# Fitting an antibody to a charged helix on a DUF4160 protein

An aspartate sits at the start of an arginine-rich helix, an acid in basic surroundings, with a loop and a short strand alongside. This site belongs to a DUF4160 domain-containing protein from unclassified Acidobacteriota, and the binder is an antibody Fv. Nothing here has been made or assayed: structures and binding outcomes alike are computed.

Target: MPTFVRRGGFEIRIYTLDHPPPHVHVFKAGAILKVDLSTCLVTEIAGDISDRNVRRAERLVAAHAEGLRQEWETLHGQE

Starting design: VH: EVQLQQSGAELVRPGASVKLSCTASGFTTTIYFMHWVKQRPEQGLEWIGRILTSISNQRYAPKFQDKATITADTSSNTAYLQLSSLTSEDTAVYYCTRDEDYNDRARWYWGQGTTLTVSS VL: DIQMTQTTSSLSASLGDRVTISCRASQDIEDDLNWYQQKPDGTVKLLIYYANNLQSGVPSRFSGSGSGTDYSLTISNLEQEDIATYFCQQDYGRYLTFGGGTKVEIK

A model of the two together, with the target as the first chain:
Amino acid sequence: MPTFVRRGGFEIRIYTLDHPPPHVHVFKAGAILKVDLSTCLVTEIAGDISDRNVRRAERLVAAHAEGLRQEWETLHGQE
Amino acid sequence: EVQLQQSGAELVRPGASVKLSCTASGFTTTIYFMHWVKQRPEQGLEWIGRILTSISNQRYAPKFQDKATITADTSSNTAYLQLSSLTSEDTAVYYCTRDEDYNDRARWYWGQGTTLTVSS
Amino acid sequence: DIQMTQTTSSLSASLGDRVTISCRASQDIEDDLNWYQQKPDGTVKLLIYYANNLQSGVPSRFSGSGSGTDYSLTISNLEQEDIATYFCQQDYGRYLTFGGGTKVEIK
């Protein structure tokens, strides 16, 4: 599973075996967040993570959203 | 003008329950992270917990796990704190605070506080 | 749980003084520290976020410094309106915690 973005201890990954709606998984210090690519808001939290780091993850996804949506389409895409 | 308007003071008997409210107005965004904080005289500030409204996910400080229930109604931009099995230890001022890390008008903005008095 | 310690519970200073309030975390909190002012009427306002960033609308006489476990709030030129209790708070851990507060009075 390739890391698409790595910054500040965050890693954003897109699973090849996943389903719509388009989303990414953000890893931070053992925690995993599922973030929706259309809203850039968290939809699932697994592990121990501060609320501040949840918001930082969302902002990082938003900052890279266009590239992440294109990669999701590449991996899962029907047009 | 942004505002977090909290419900009015409450005087209740031990053993009862109470539900406090906090309504946001004037912000450009709906409520998302909404926190509740307790302040007793001489005890300082204690974080009770918060709700993350997008998924209705709550997190509570351990001492409040069995005392507090935090809910929200995003259509009315209102967060709630319900306290159960009230005792004199629950006599305090309760604040709501809103954190939108990227929004200066909503970065740790605080309501005016609600005084709860639990008296026999 | 991360404990926040403000060892000075109250202090008295003269108008125009430089006042420094200390806050210590029980572990490294990577600058995830806020400072709040609580006026005598109970009104609470954010002053400083991320250890050293001044919140919009807060007078420039307020500043934050420190890193790791040791943080400070400085009022460079104490004014009458600065009579209040000051709290630090960490947002690094799973649970938010506050320092015990430091009450500032004019002598």

Binder residues carry the prefix HC (heavy chain) or LC (light chain), and unprefixed residues are the target's. Numbering runs sequentially along each chain. Each round modifies the working design, the best so far.

At the outset, HC Arg50 and HC Arg59 form salt bridges with that aspartate, Asp51, while HC Phe33 lies against Asp51 and Arg55.

## Round 1: LC Y92N+R94F

Scoring of LC Y92N+R94F places its predicted binding far below the starting design's. LC Tyr92 only grazes Ser50, but LC Arg94 packs against Asp48 and forms a salt bridge with it. The variant has no reliable pose. Phenylalanine cannot pair with a carboxylate, making it the likelier culprit.

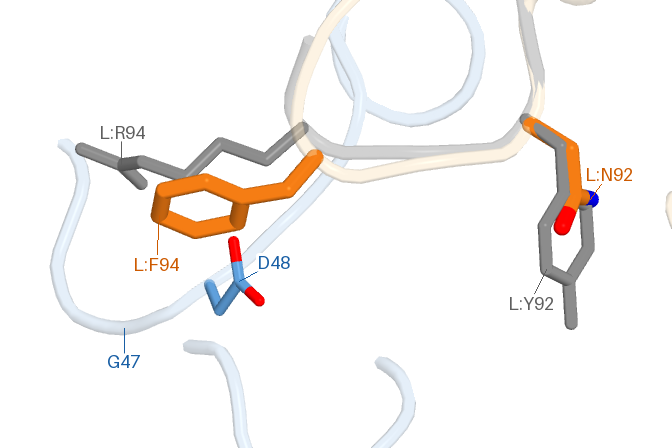
LC R94F and Y92N on the earlier pose near Gly47 and Asp48, with old side chains gray, new ones orange and target residues blue. The close-ups each come from a single predicted structure, whose polar contacts are dashed; some don't hold up in repeat predictions, and the text doesn't count them.

## Round 2: HC Y32K+S54I+Y102L

For predicted binding, HC Y32K+S54I+Y102L is very harmful, and no dependable pose emerges. HC Tyr32 had rested on Leu41, Arg55 and Glu58, hydrogen-bonding to the last, and HC Ser54 had bonded to the Val42 backbone. Both hydroxyls are gone, and lysine may be unwelcome beside Arg55. HC Tyr102 had only brushed that arginine.

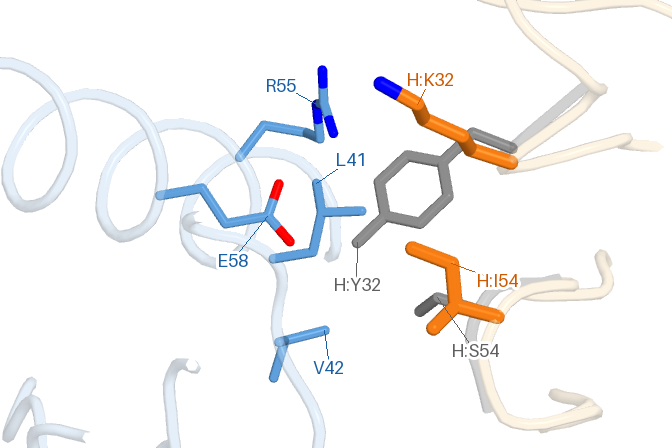
HC Y32K and S54I on the earlier pose, with Leu41, Val42, Arg55 and Glu58.

## Round 3: HC Y32N + LC Y50S

The predicted affinity conferred by HC Y32N + LC Y50S trails far behind the working design's. Small polar groups replace both the ring against Arg55 and LC Tyr50, which packs on Arg52. Aromatic faces suit arginine's flat guanidinium, and losing them may explain why the model cannot settle on a pose.

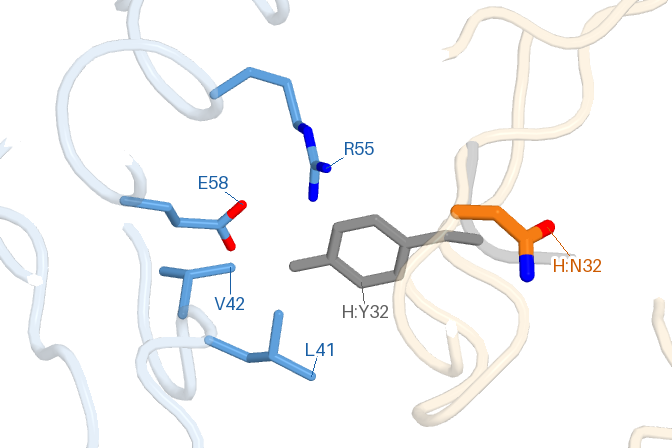
HC Y32N on the earlier pose, with Leu41, Val42, Arg55 and Glu58.

## Round 4: HC D99N + LC N52T

Scoring of HC D99N + LC N52T places it above the working design in predicted binding. HC Asp99 had no steady contact, whereas asparagine hydrogen-bonds to Asp51. An amide can donate to a carboxylate that an acid would repel, a plausible source of the gain. LC position 52 stays out of contact. Meanwhile, HC Asp104 gains salt bridges with Arg52 and Arg56, and HC Asp101 a backbone hydrogen bond to Arg55. Both replacements are kept.

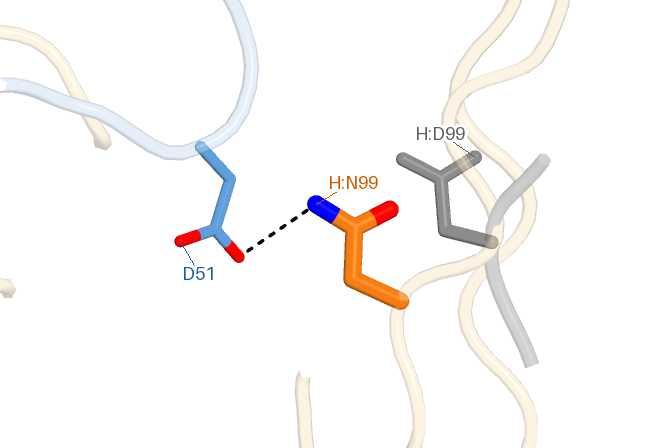
HC D99N beside Asp51.

## Round 5: HC F33I+D101R

For binding, HC F33I+D101R is predicted to be severely harmful. HC Phe33 covers Asp51, Val54 and Arg55, but isoleucine scarcely reaches Arg55. HC Arg101 finds Glu58, giving up the aspartate's contacts with Arg55 and its salt bridge with Arg59. The pose shifts, and HC Tyr32 loses its hold on Arg55 and Glu58. One new ion pair apparently cannot repay these losses.

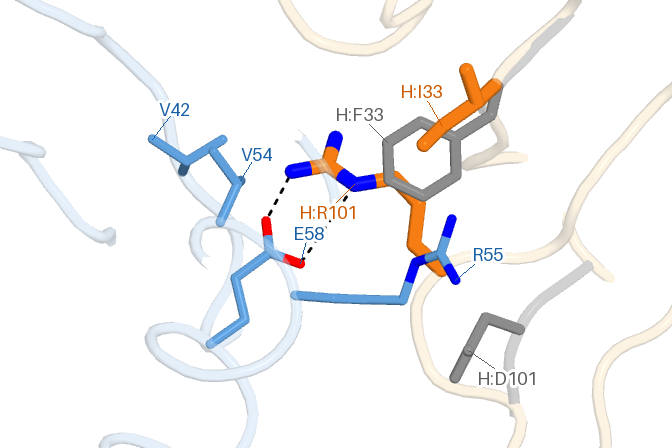
HC D101R and F33I, with the old binder laid onto the new pose, near Val42, Val54, Arg55 and Glu58.

## Round 6: HC I55V+D104Y + LC Y50W

The computed affinity with HC I55V+D104Y + LC Y50W about equals the working design's. Valine preserves the packing from Val42 to Ile45, and tryptophan still lies on Arg52. HC Tyr104 trades salt bridges with Arg52, Arg56 and Arg59 for packing on Arg59, while HC Arg50 gains a bond to the Ile49 backbone. Gains and losses may cancel. The working design stands.

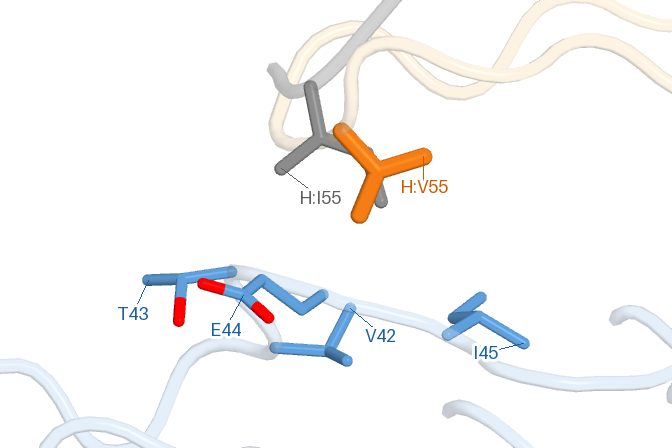
HC I55V against Val42, Thr43, Glu44 and Ile45.

## Round 7: HC F33Y+I55P+N57W

Scoring puts the predicted binding of HC F33Y+I55P+N57W below the working design's. HC Tyr33 keeps Asp51 and hydrogen-bonds to Arg55, but no longer packs on Val54 or Arg55. Proline abandons the strand, and tryptophan loses the asparagine's light touch on Ile45. The pose moves, adding light-chain salt bridges with Lys28 and Arg56, which seemingly do not make up for the lost packing.

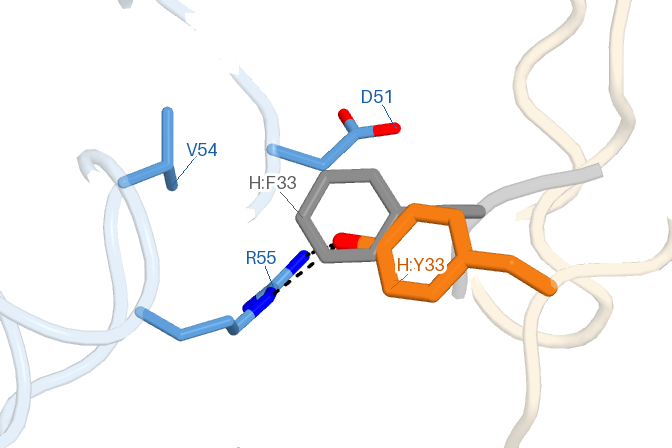
HC F33Y with Asp51, Val54 and Arg55.

## Round 8: HC T29Y+D104E + LC D91G

For modelled binding, HC T29Y+D104E + LC D91G is beneficial. The longer HC Glu104 keeps salt bridges with Arg52 and Arg56 and adds packing on Arg56, though the bridge to Arg59 lapses. LC Gly91 removes a negative charge close to Asp51, probably easing repulsion. HC position 29 has no steady contact either way. HC Ile31 now engages Leu41 and Arg55, as HC Tyr32 lets go of Glu58 and loosens on Arg55. All three replacements carry forward, their shares unresolved.

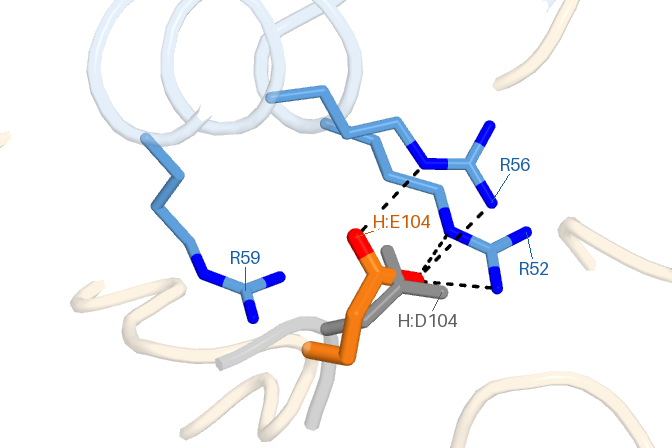
HC D104E with Arg52, Arg56 and Arg59.

## Round 9: LC Y50T+R94F

The expected affinity with LC Y50T+R94F falls far short of the working design's. The ring on Arg52 and the salt bridge with Asp48 are removed together, and no credible pose remains. Either loss could be responsible.

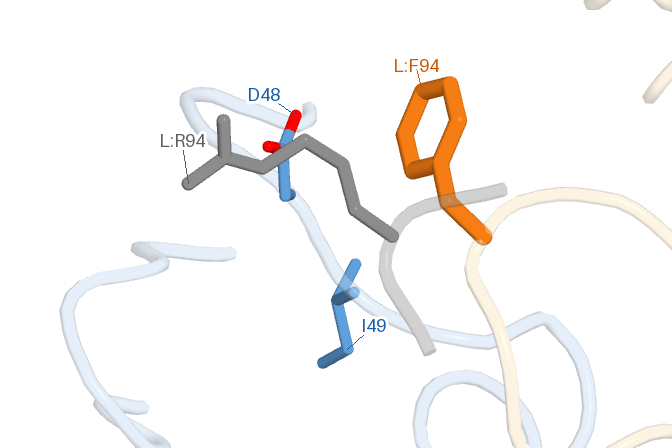
LC R94F near Asp48 and Ile49.

## Round 10: HC F33L+L52I+N99L

Scoring of HC F33L+L52I+N99L places predicted binding far below the working design's, with the pose uncertain. HC Leu52 had only skimmed Val42, Ile45 and Val54. The other replacements remove the ring over Asp51 and a hydrogen bond to it, probably leaving its charge poorly satisfied among aliphatic groups.

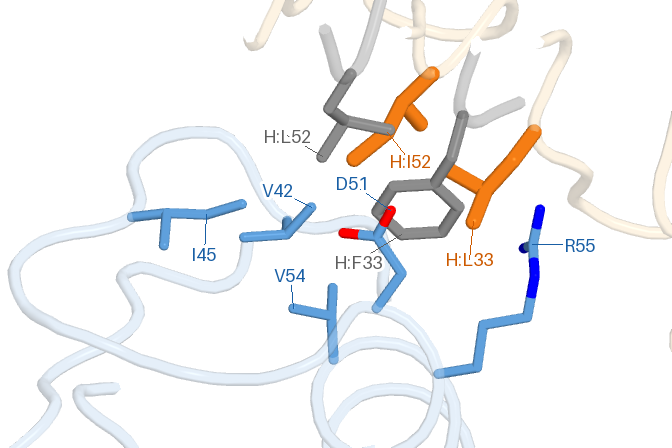
HC F33L and L52I with Val42, Ile45, Asp51, Val54 and Arg55.

## Round 11: HC I31N+Y32P

For binding, HC I31N+Y32P is predicted to be beneficial. HC Ile31 had packed on Leu41 and bonded through its backbone to Arg55, whereas asparagine only brushes Leu41, Arg55 and Glu58. HC Tyr32 was by now marginal, and proline makes no steady contact. HC Asp101 also loses its backbone bond to Arg55. The contacts do not explain the gain, though proline might stiffen the loop. Both replacements are kept.

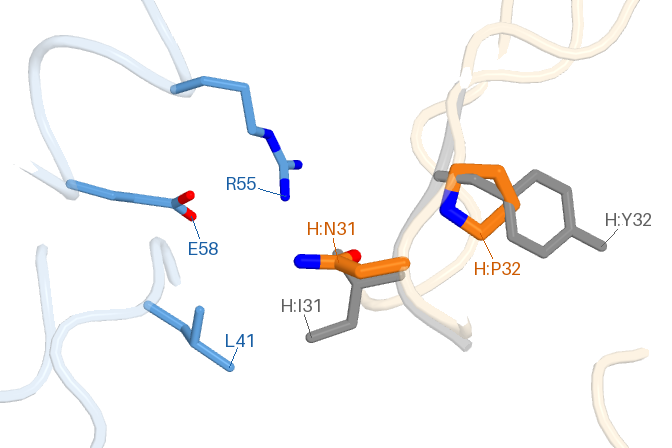
HC I31N and Y32P near Leu41, Arg55 and Glu58.

## Round 12: HC N57E+N99S + LC R94F

The predicted affinity conferred by HC N57E+N99S + LC R94F lags far behind the working design's, and the binder finds no convincing pose. A charge replaces the asparagine packed on Ile45, serine may be too short to reach Asp51, and Asp48 again loses its partner.

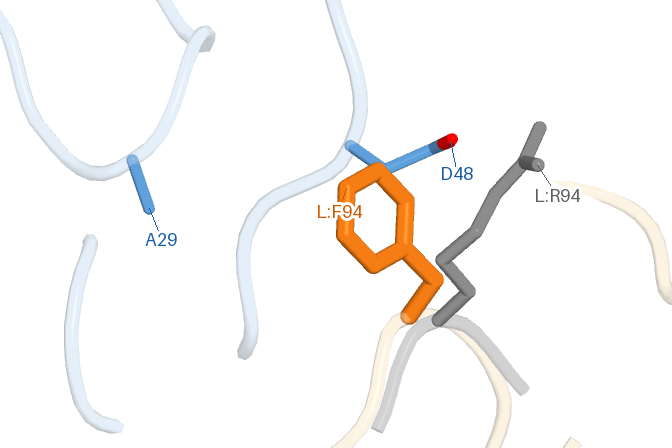
LC R94F on the earlier pose, with Ala29 and Asp48.

## Round 13: HC Y102I + LC Y92N

Scoring leaves HC Y102I + LC Y92N about level with the working design in predicted binding. HC position 102 stays clear of the target, and LC Asn92 grazes Ser50 as tyrosine did. HC Arg59 gains a bond to the Gly47 backbone, but the pair is not adopted. This tolerance points to LC R94F as the trouble in round 1, albeit on a different background.

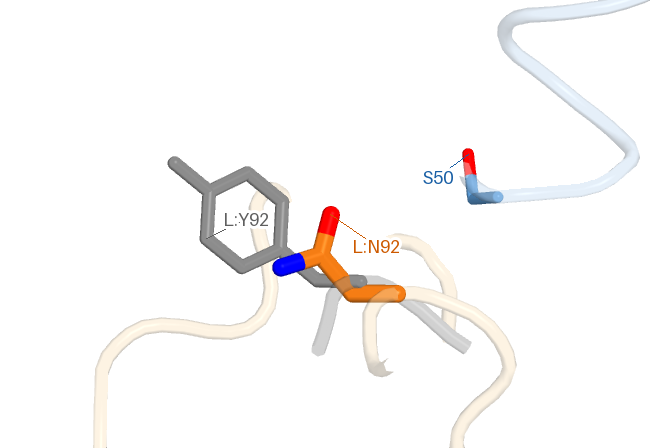
LC Y92N beside Ser50.

## Round 14: HC R105I + LC Y92N

For computed binding, HC R105I + LC Y92N is essentially inconsequential. Neither residue at HC position 105 steadily touches the target, the Ser50 contact stays faint, and the Gly47 bond reappears. These positions seem peripheral, and the working design is unchanged.

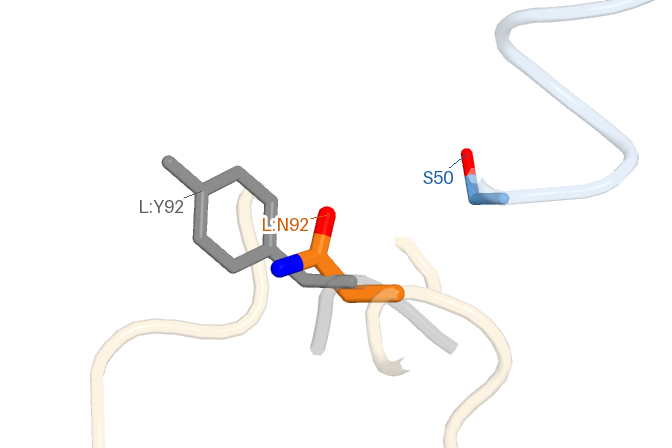
LC Y92N next to Ser50.

## Round 15: HC F33N + LC R94E

The modelled affinity with HC F33N + LC R94E is far weaker than the working design's. Asparagine lacks the broad face that covered Asp51, Val54 and Arg55, and glutamate would turn attraction to Asp48 into repulsion. No trustworthy pose is found.

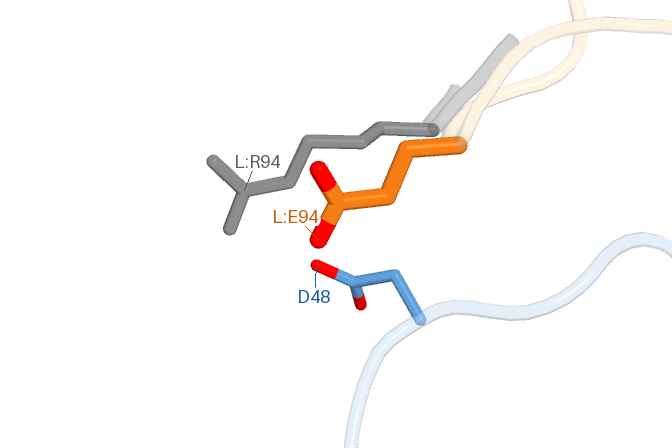
LC R94E on the earlier pose, beside Asp48.

## Round 16: HC F33H + LC Y50F

Scoring of HC F33H + LC Y50F puts predicted binding far below the working design's. Histidine retains Asp51 and Arg55 but misses Val54, while phenylalanine still packs on Arg52. HC Glu104 loses its packing on Arg56, although HC Asn99 gains bonds to Arg55. A smaller, more polar ring may suit Val54 poorly, but the contacts only partly explain so large a drop.

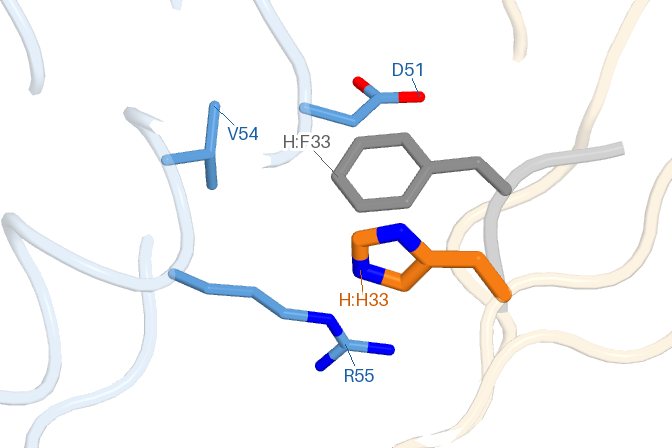
HC F33H with Asp51, Val54 and Arg55.

## The final design

The best design comes from round 11 and is predicted to bind far better than the start, with a confidently modelled interface. It carries HC T29Y+I31N+Y32P+D99N+D104E and LC N52T+D91G.

Final design: VH: EVQLQQSGAELVRPGASVKLSCTASGFTYTNPFMHWVKQRPEQGLEWIGRILTSISNQRYAPKFQDKATITADTSSNTAYLQLSSLTSEDTAVYYCTRNEDYNERARWYWGQGTTLTVSS VL: DIQMTQTTSSLSASLGDRVTISCRASQDIEDDLNWYQQKPDGTVKLLIYYATNLQSGVPSRFSGSGSGTDYSLTISNLEQEDIATYFCQQGYGRYLTFGGGTKVEIK

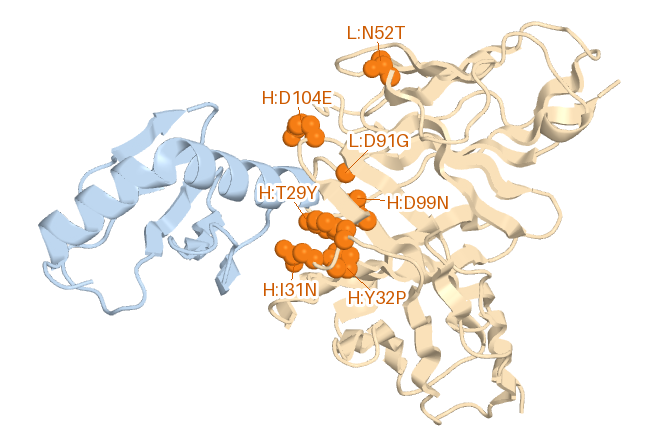
The final complex, target pale blue and binder pale orange, with side chains changed from the start as orange spheres.

## What the target wants

The predictions favor surrounding Asp51 with donors and positive charge: HC His35, HC Asn99 and HC Arg50 in the final model. Acids do best kept away from it and offered to the helix arginines, where HC Glu104 ultimately pairs with Arg52, Arg56 and Arg59. Arg55 takes a hydrogen bond from HC Tyr29 and packing from HC Asp101.

They also favor HC Phe33 across Asp51, Val54 and Arg55, LC Arg94 against Asp48, tyrosine or tryptophan at LC position 50 on Arg52, and a branched hydrophobe at HC position 55 along the strand. Every variant replacing HC Phe33 or LC Arg94 fares worse, though neither is changed alone. Those replacements are the ones to avoid, along with small side chains at LC position 50 and loss of the HC Asn99 amide. HC positions 102 and 105 and LC position 92 appear to leave room for variation.